# Side-chain swaps in a minibinder against HPr

The binder covers a patch where two helices and their neighbouring loops meet on a phosphotransferase system HPr family protein from Desulfobacteraceae. One side of the patch presents a cluster of isoleucines, and the other a leucine, a histidine and the beginning of a helix.

Target sequence: MTINLDFQYSVFRQTTVVNALGMHARPAAVIAGMAQDAGGNIWLSDGKSIVDAASIIEMISLCAVTGTKVSIFAEKEEDSALADKIKNFFDVGFGENENK

The binder has 94 residues and meets this surface with its second and third helices.

Starting binder sequence: MSEVQQYAAAMLGVVEKIEKDPNLTENGKKLVKAMKSFFGFVAKNGATLVQYQAILDDVEVYEELYYKYLGGSSAELARLFKSFKELLKRKIAQ

Predicted complex (target, then binder):
Amino acid sequence: MTINLDFQYSVFRQTTVVNALGMHARPAAVIAGMAQDAGGNIWLSDGKSIVDAASIIEMISLCAVTGTKVSIFAEKEEDSALADKIKNFFDVGFGENENK
Amino acid sequence: MSEVQQYAAAMLGVVEKIEKDPNLTENGKKLVKAMKSFFGFVAKNGATLVQYQAILDDVEVYEELYYKYLGGSSAELARLFKSFKELLKRKIAQ
Repeated sequence: MTINLDFQYSVFRQTTVVNALGMHARPAAVIAGMAQDAGGNIWLSDGKSIVDAASIIEMISLCAVTGTKVSIFAEKEEDSALADKIKNFFDVGFGENENK
Repeated sequence: MSEVQQYAAAMLGVVEKIEKDPNLTENGKKLVKAMKSFFGFVAKNGATLVQYQAILDDVEVYEELYYKYLGGSSAELARLFKSFKELLKRKIAQ
């Protein structure tokens, strides 16, 4: 399934939800805090919807479960390190994996 | 069914009652959708010991969003938030 991108972005990363609980309220709150520090917009997509990464309510509405592939878009090149930080948070299972 | 599953199921039941409210805002509907998904998952699958802290952190955030987007309109849900947090804290301390 392909999302039609009507916005312009400078940075693109891909990740997968790997924790058992999925992308629930706690990880969404952490991501929103990161995204508020961005120079431009940060978006997440599960391939069906695009949401504002600064919005907890939008992100939890994805109901992204374990195995969901997530794309991260940053509008501004200056936010590349922030996009990497968000990707890493996904990649480590939002810190919910045993012994991590 | 574990105590954690029982509380998640009780949360889900109350959220399903709230879902029937025809006056929910768009963000209220998004929150209801997310809480149904999360508490439904926990009610069905249970949780491991290592997950209890993550679930407690979640319940705290869902509670904050509940007051923000649903106005704290359900005394039953408010009591369940409090009781579920107390249960999770006890399980973590064991």

Each variant is compared with the parent sequence, meaning the best design up to that point. All structures and effects on binding are computed rather than measured, and may be mistaken.

1. Leu49Lys, in binder helix 3, is predicted to improve binding. Neither the leucine nor the lysine makes a lasting contact with the target, so the contacts do not explain the gain. Lys49 becomes part of the parent sequence.

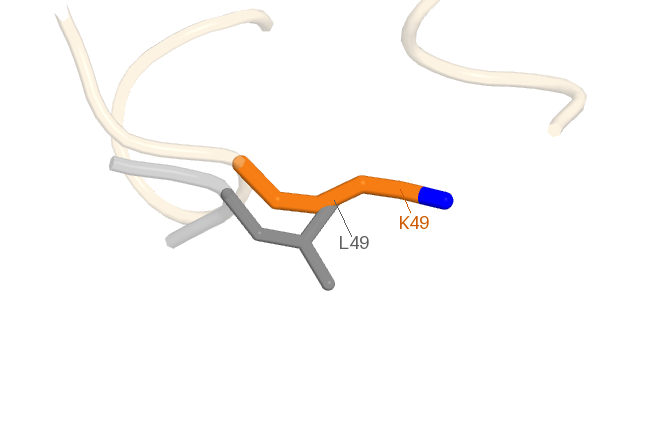
Leu49Lys, with the old side chain in gray and the new one in orange; target residues, blue in close-ups, are too distant to be drawn here. Throughout, dashed lines are the polar contacts of just the one model drawn; the text follows the consensus of the predictions, so the two can differ.

2. Leu31Ala, in helix 2, is predicted to impair binding greatly. The leucine only grazes target Ile57 and Ile60, and the alanine grazes Ile57 alone. Nearby, binder Asn27 loses its contact with Ile57, Lys30 leaves target Ser61, and Lys33 loses its hydrogen bond to the Ser61 backbone. The leucine may therefore serve mainly to hold its neighbours in position, and it stays.

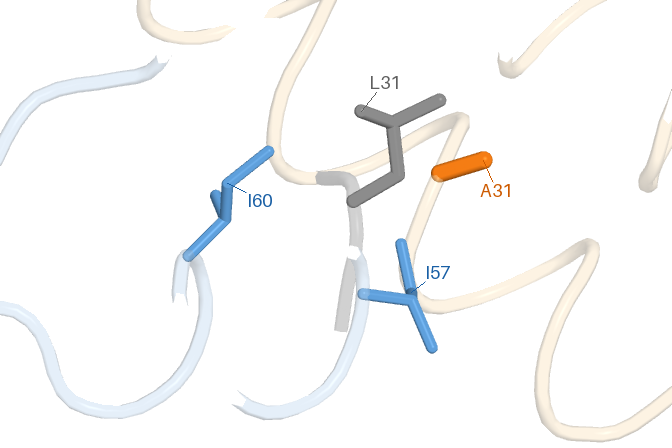
Leu31Ala beside target Ile57 and Ile60.

3. The helix 2 swap Lys30Tyr is predicted to impair binding. Tyrosine lies against target Ile57 and Ser61 just as lysine does, but binder Leu65 loses contact with target Ile56. A rigid ring in place of a flexible, charged chain may shift how the binder sits. Lys30 is kept.

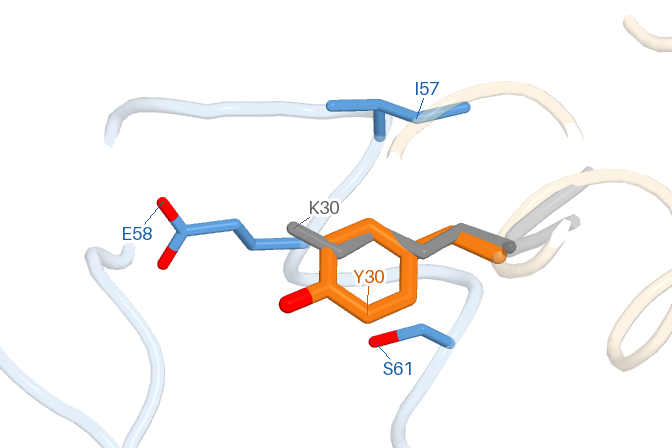
Lys30Tyr with target Ile57, Glu58 and Ser61.

4. With Ala34Thr, also in helix 2, predicted binding is about unchanged. Both side chains rest on target Ile60. Binder Leu31 gains contact with target Ile57, and binder Val61 with target Ala29, while the links from binder Asn27 to Ile57 and from Lys30 and Lys33 to target Ser61 disappear. These changes may offset one another, and the swap is not carried forward.

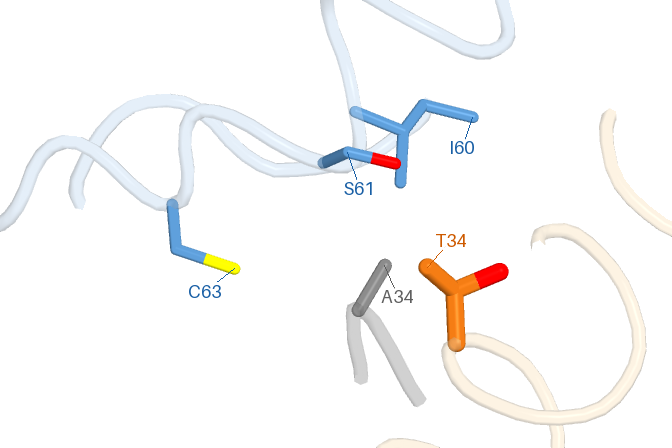
Ala34Thr with target Ile60, Ser61 and Cys63.

5. In helix 3, Tyr69Leu is predicted to impair binding. Either residue touches target Ile57, so no lost partner accounts for the result. The broad aromatic ring may cover the isoleucine better than a shorter, branched chain does. The parent sequence keeps its tyrosine.

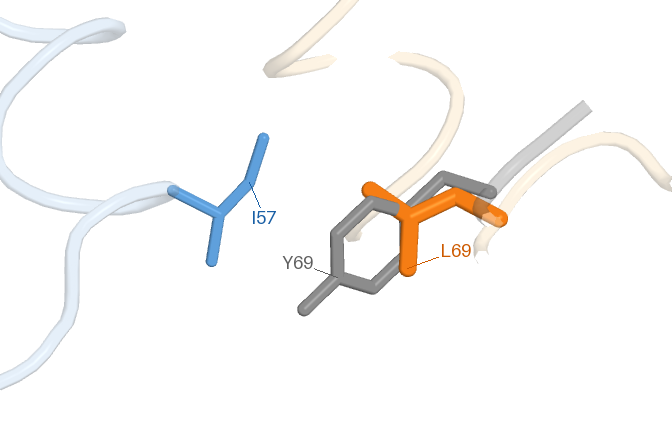
Tyr69Leu next to target Ile57.

6. Val61Leu, in helix 3, is predicted to improve binding. Valine and leucine both sit against target Ala25. Leucine is longer by one carbon and plausibly fills the space beside this small nonpolar residue more completely. Leu61 joins Lys49 in the parent sequence.

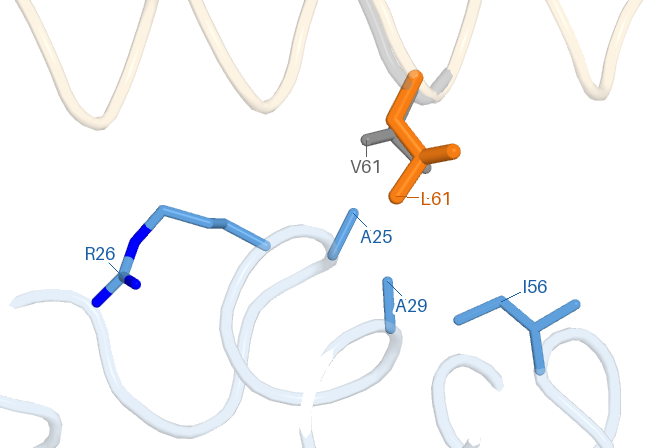
Val61Leu with target Ala25, Arg26, Ala29 and Ile56.

7. Asp58His, a turn earlier in helix 3, is predicted to impair binding. The aspartate forms hydrogen bonds with target His24 and with the backbone of Ala25 and Arg26. These last two residues begin a helix, where free backbone NH groups typically suit a carboxylate. Histidine touches all three residues but makes none of these bonds. New contacts from binder Ile55 to target Leu21 and from binder Leu61 to Arg26 apparently do not compensate, and Asp58 stays.

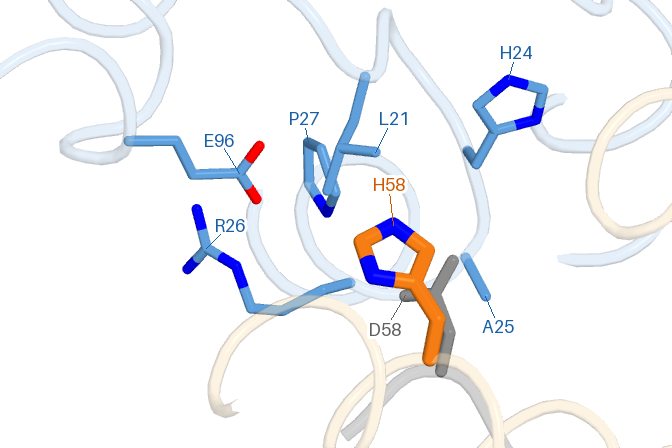
Asp58His among target Leu21, His24, Ala25, Arg26, Pro27 and Glu96.

8. At the same position, Asp58Thr is predicted to impair binding. Threonine preserves a hydrogen bond to target His24 but loses those to the backbone of Ala25 and Arg26. Binder Ala54, Ile55 and Leu61 gain contacts with target Glu96, Leu21 and Arg26, respectively. The result suggests that a bond to His24 is not enough, and that the backbone bonds or the negative charge matter. The swap is dropped.

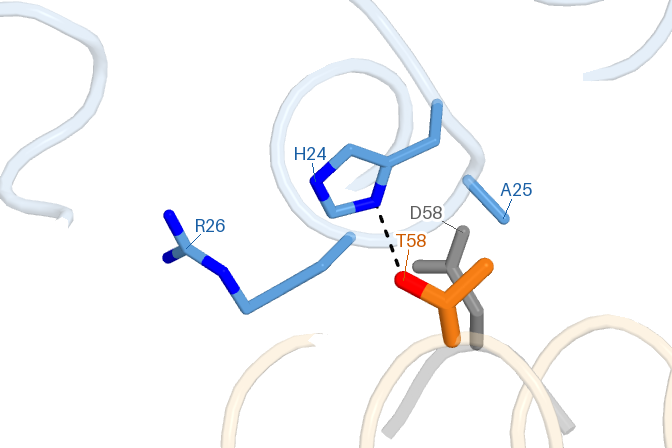
Asp58Thr with target His24, Ala25 and Arg26.

9. The variant Asp58Phe is predicted to impair binding severely. The binder has no reliable modelled position on the target, so its new contacts cannot be read. A bulky ring unable to form the aspartate's hydrogen bonds is probably a poor match for this polar site. The parent sequence is unchanged.

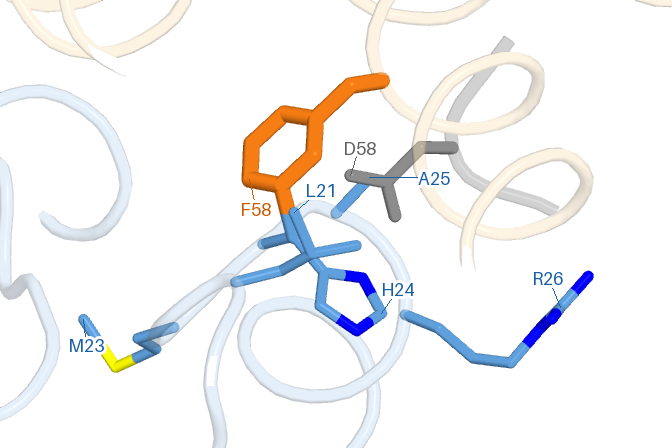
Asp58Phe with target Leu21, Met23, His24, Ala25 and Arg26.

10. In helix 2, Ala34Trp is predicted to impair binding greatly. Alanine fits against target Ile60, whereas the tryptophan variant yields no trustworthy arrangement of the complex. Since threonine is tolerated here, the likely limit is size, with room for a small branch but not for an indole ring. Ala34 remains.

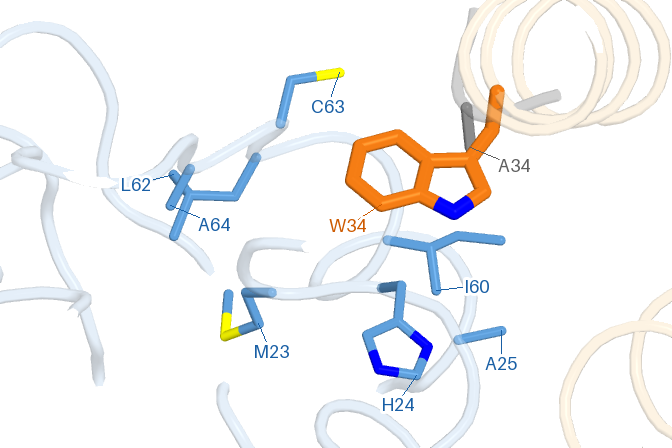
Ala34Trp amid target residues including Met23, His24, Ile60 and Cys63.

11. Leu31Arg is predicted to impair binding by a wide margin. The leucine in helix 2 only brushes target Ile57 and Ile60, yet with arginine the placement of the whole binder becomes uncertain. Together with the alanine variant, this suggests a supporting role that needs both bulk and nonpolar character. Leu31 is retained.

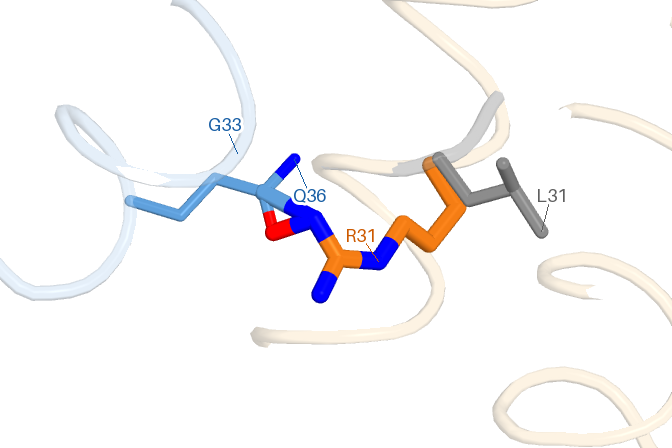
Leu31Arg, with the old binder superimposed on the new pose and target Gly33 and Gln36 drawn.

12. The helix 3 swap Tyr69Met is predicted to impair binding strongly. Methionine still reaches target Ile57, and the contacts do not explain so large a loss. As with leucine, a nonpolar chain seems not to substitute for the shape or hydroxyl group of tyrosine, which stays.

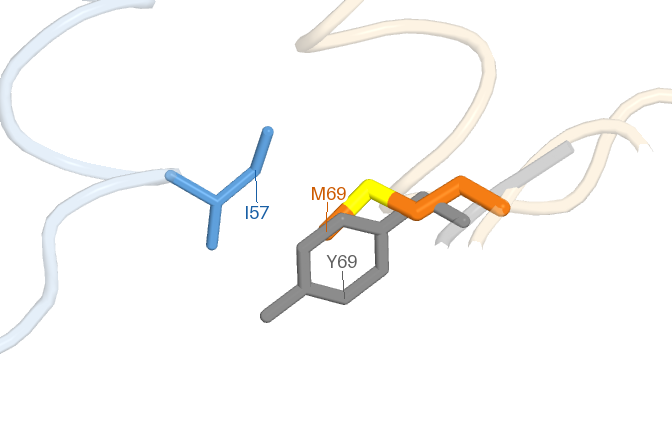
Tyr69Met next to target Ile57.

13. Phe38Arg, in helix 2, is predicted to improve binding. Phenylalanine leans on target His24, whereas arginine lies along target Leu21 and hydrogen-bonds to its backbone. Elsewhere, binder Lys30 gains a salt bridge with target Glu58, and Lys33 settles against target Ser61. Binder Asp58 gives up its hydrogen bonds to His24 and the Arg26 backbone, along with its packing against Ala25, but still bonds to the Ala25 backbone. The gains appear to outweigh these losses, perhaps because arginine offers the loop both a nonpolar stem and a hydrogen-bonding tip. Arg38 enters the parent sequence.

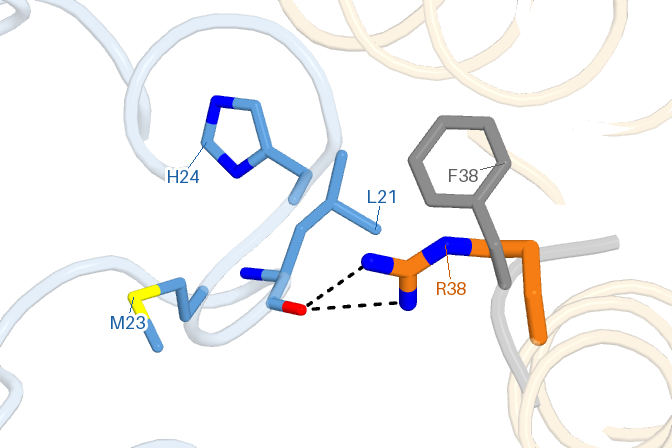
Phe38Arg with target Leu21, Met23 and His24.

14. Leu61Phe, in helix 3, is predicted to impair binding greatly. In the current parent sequence, the leucine spans target Ala25, Ile56 and Ile60. Phenylalanine keeps the first two but misses Ile60. Binder Ala54 also parts from target His24, although Asp58 recovers its bond to His24 and its packing against Ala25. The site seems to favor a side chain longer than valine but more compact than an aromatic ring, and Leu61 is kept.

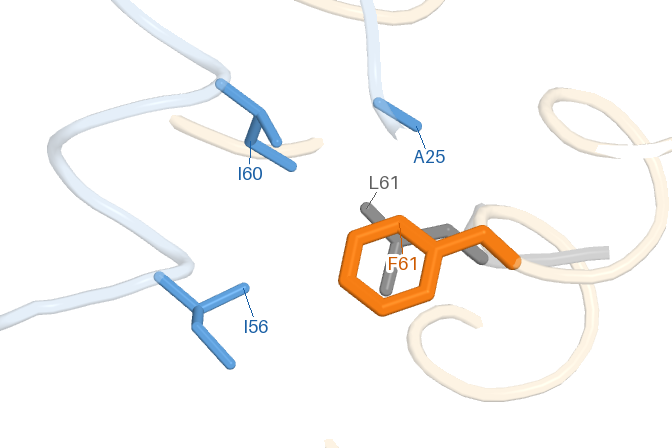
Leu61Phe with target Ala25, Ile56 and Ile60.

15. In helix 2, Ser37Arg is predicted to impair binding severely. Serine touches target Cys63, and arginine keeps that contact while extending to target Val65. The contacts alone do not account for the loss, though placing a large charged group against these mostly nonpolar residues may be costly. Ser37 stays.

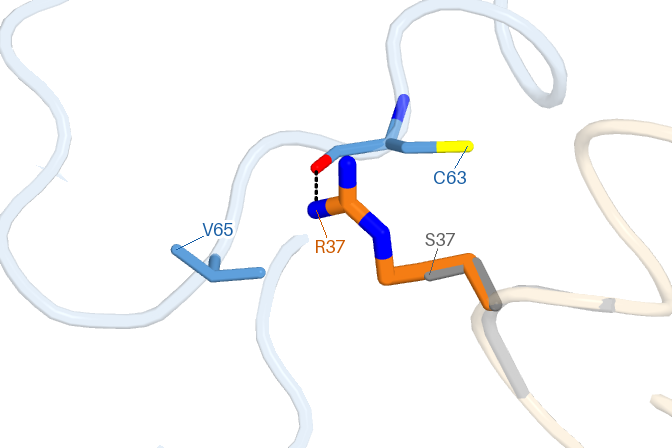
Ser37Arg beside target Cys63 and Val65.

16. Asp58Leu is predicted to impair binding strongly. The aspartate in helix 3 now rests on target His24 and bonds to the Ala25 backbone, while leucine makes only glancing contact with Ala25. Binder Ile55 gains target Leu21, but Ala54 loses His24 and Leu61 loses target Ile60. Because leucine resembles aspartate in shape, the result points to the missing carboxylate. The swap is not kept.

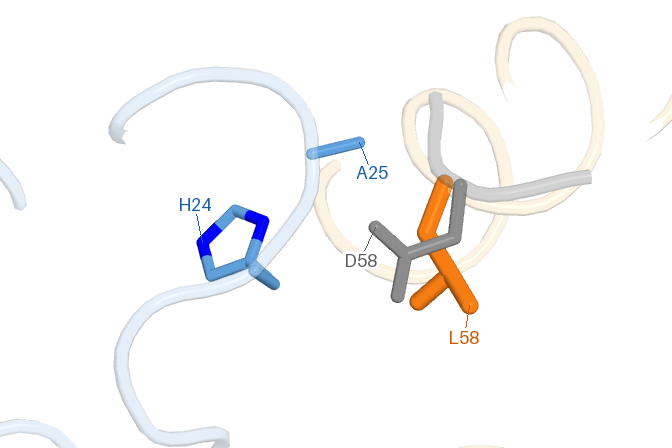
Asp58Leu with target His24 and Ala25.

17. Ala54Glu, in helix 3, is predicted to impair binding. Alanine touches only target His24. Glutamate also reaches target Leu21, Arg26 and Glu96, forming a salt bridge with Arg26 but bringing its negative charge close to that of Glu96. Binder Asp58 regains its bond to His24 and its packing against target Ala25, while Leu61 loses target Ile60. Repulsion and the lost nonpolar contact may outweigh the salt bridge. Ala54 is retained.

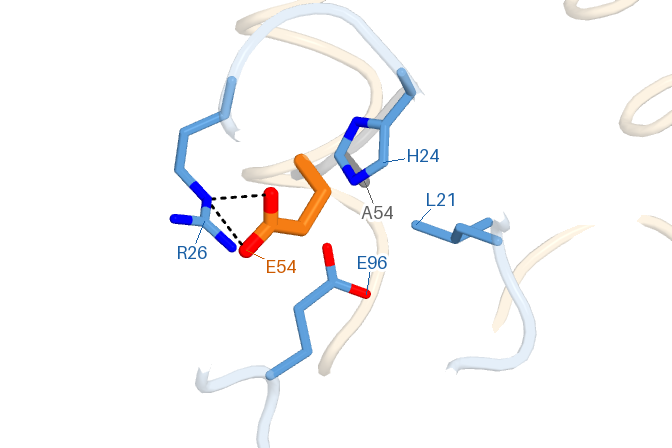
Ala54Glu with target Leu21, His24, Arg26 and Glu96.

The best design of the series is Phe38Arg + Leu49Lys + Val61Leu, a combination predicted to improve binding greatly over the start.

Final binder sequence: MSEVQQYAAAMLGVVEKIEKDPNLTENGKKLVKAMKSRFGFVAKNGATKVQYQAILDDVELYEELYYKYLGGSSAELARLFKSFKELLKRKIAQ

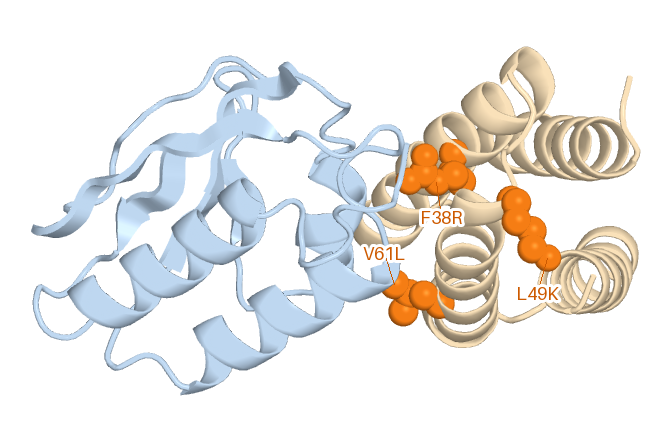
The whole final complex, with the target in pale blue, the binder in pale orange and the side chains from Phe38Arg + Leu49Lys + Val61Leu as orange spheres.

The predictions favor a binder that covers the target's isoleucines with closely fitted side chains. Binder position 61 does best with leucine, spanning target Ala25, Ile56 and Ile60, and position 69 with tyrosine against target Ile57. Lysine at 30 lies across Ile57 while pairing with target Glu58, and leucine at 31 appears to support this region despite little direct contact.

They also favor polar groups that reach the target's backbone: aspartate at binder position 58 for the helix beginning at target Ala25, and arginine at 38 for the loop at target Leu21. Binder Lys33 makes a similar bond to target Ser61, although no variant tests it. Lysine is preferred to leucine at 49 for reasons the contacts leave open.

Small side chains are favored at binder positions 34, 37 and 54. The predictions argue against bulky rings at 34 or 61, arginine at 31 or 37, glutamate at 54 near target Glu96, and every tested replacement of Asp58. On this modelled surface, touching more target residues does not by itself make a better binder.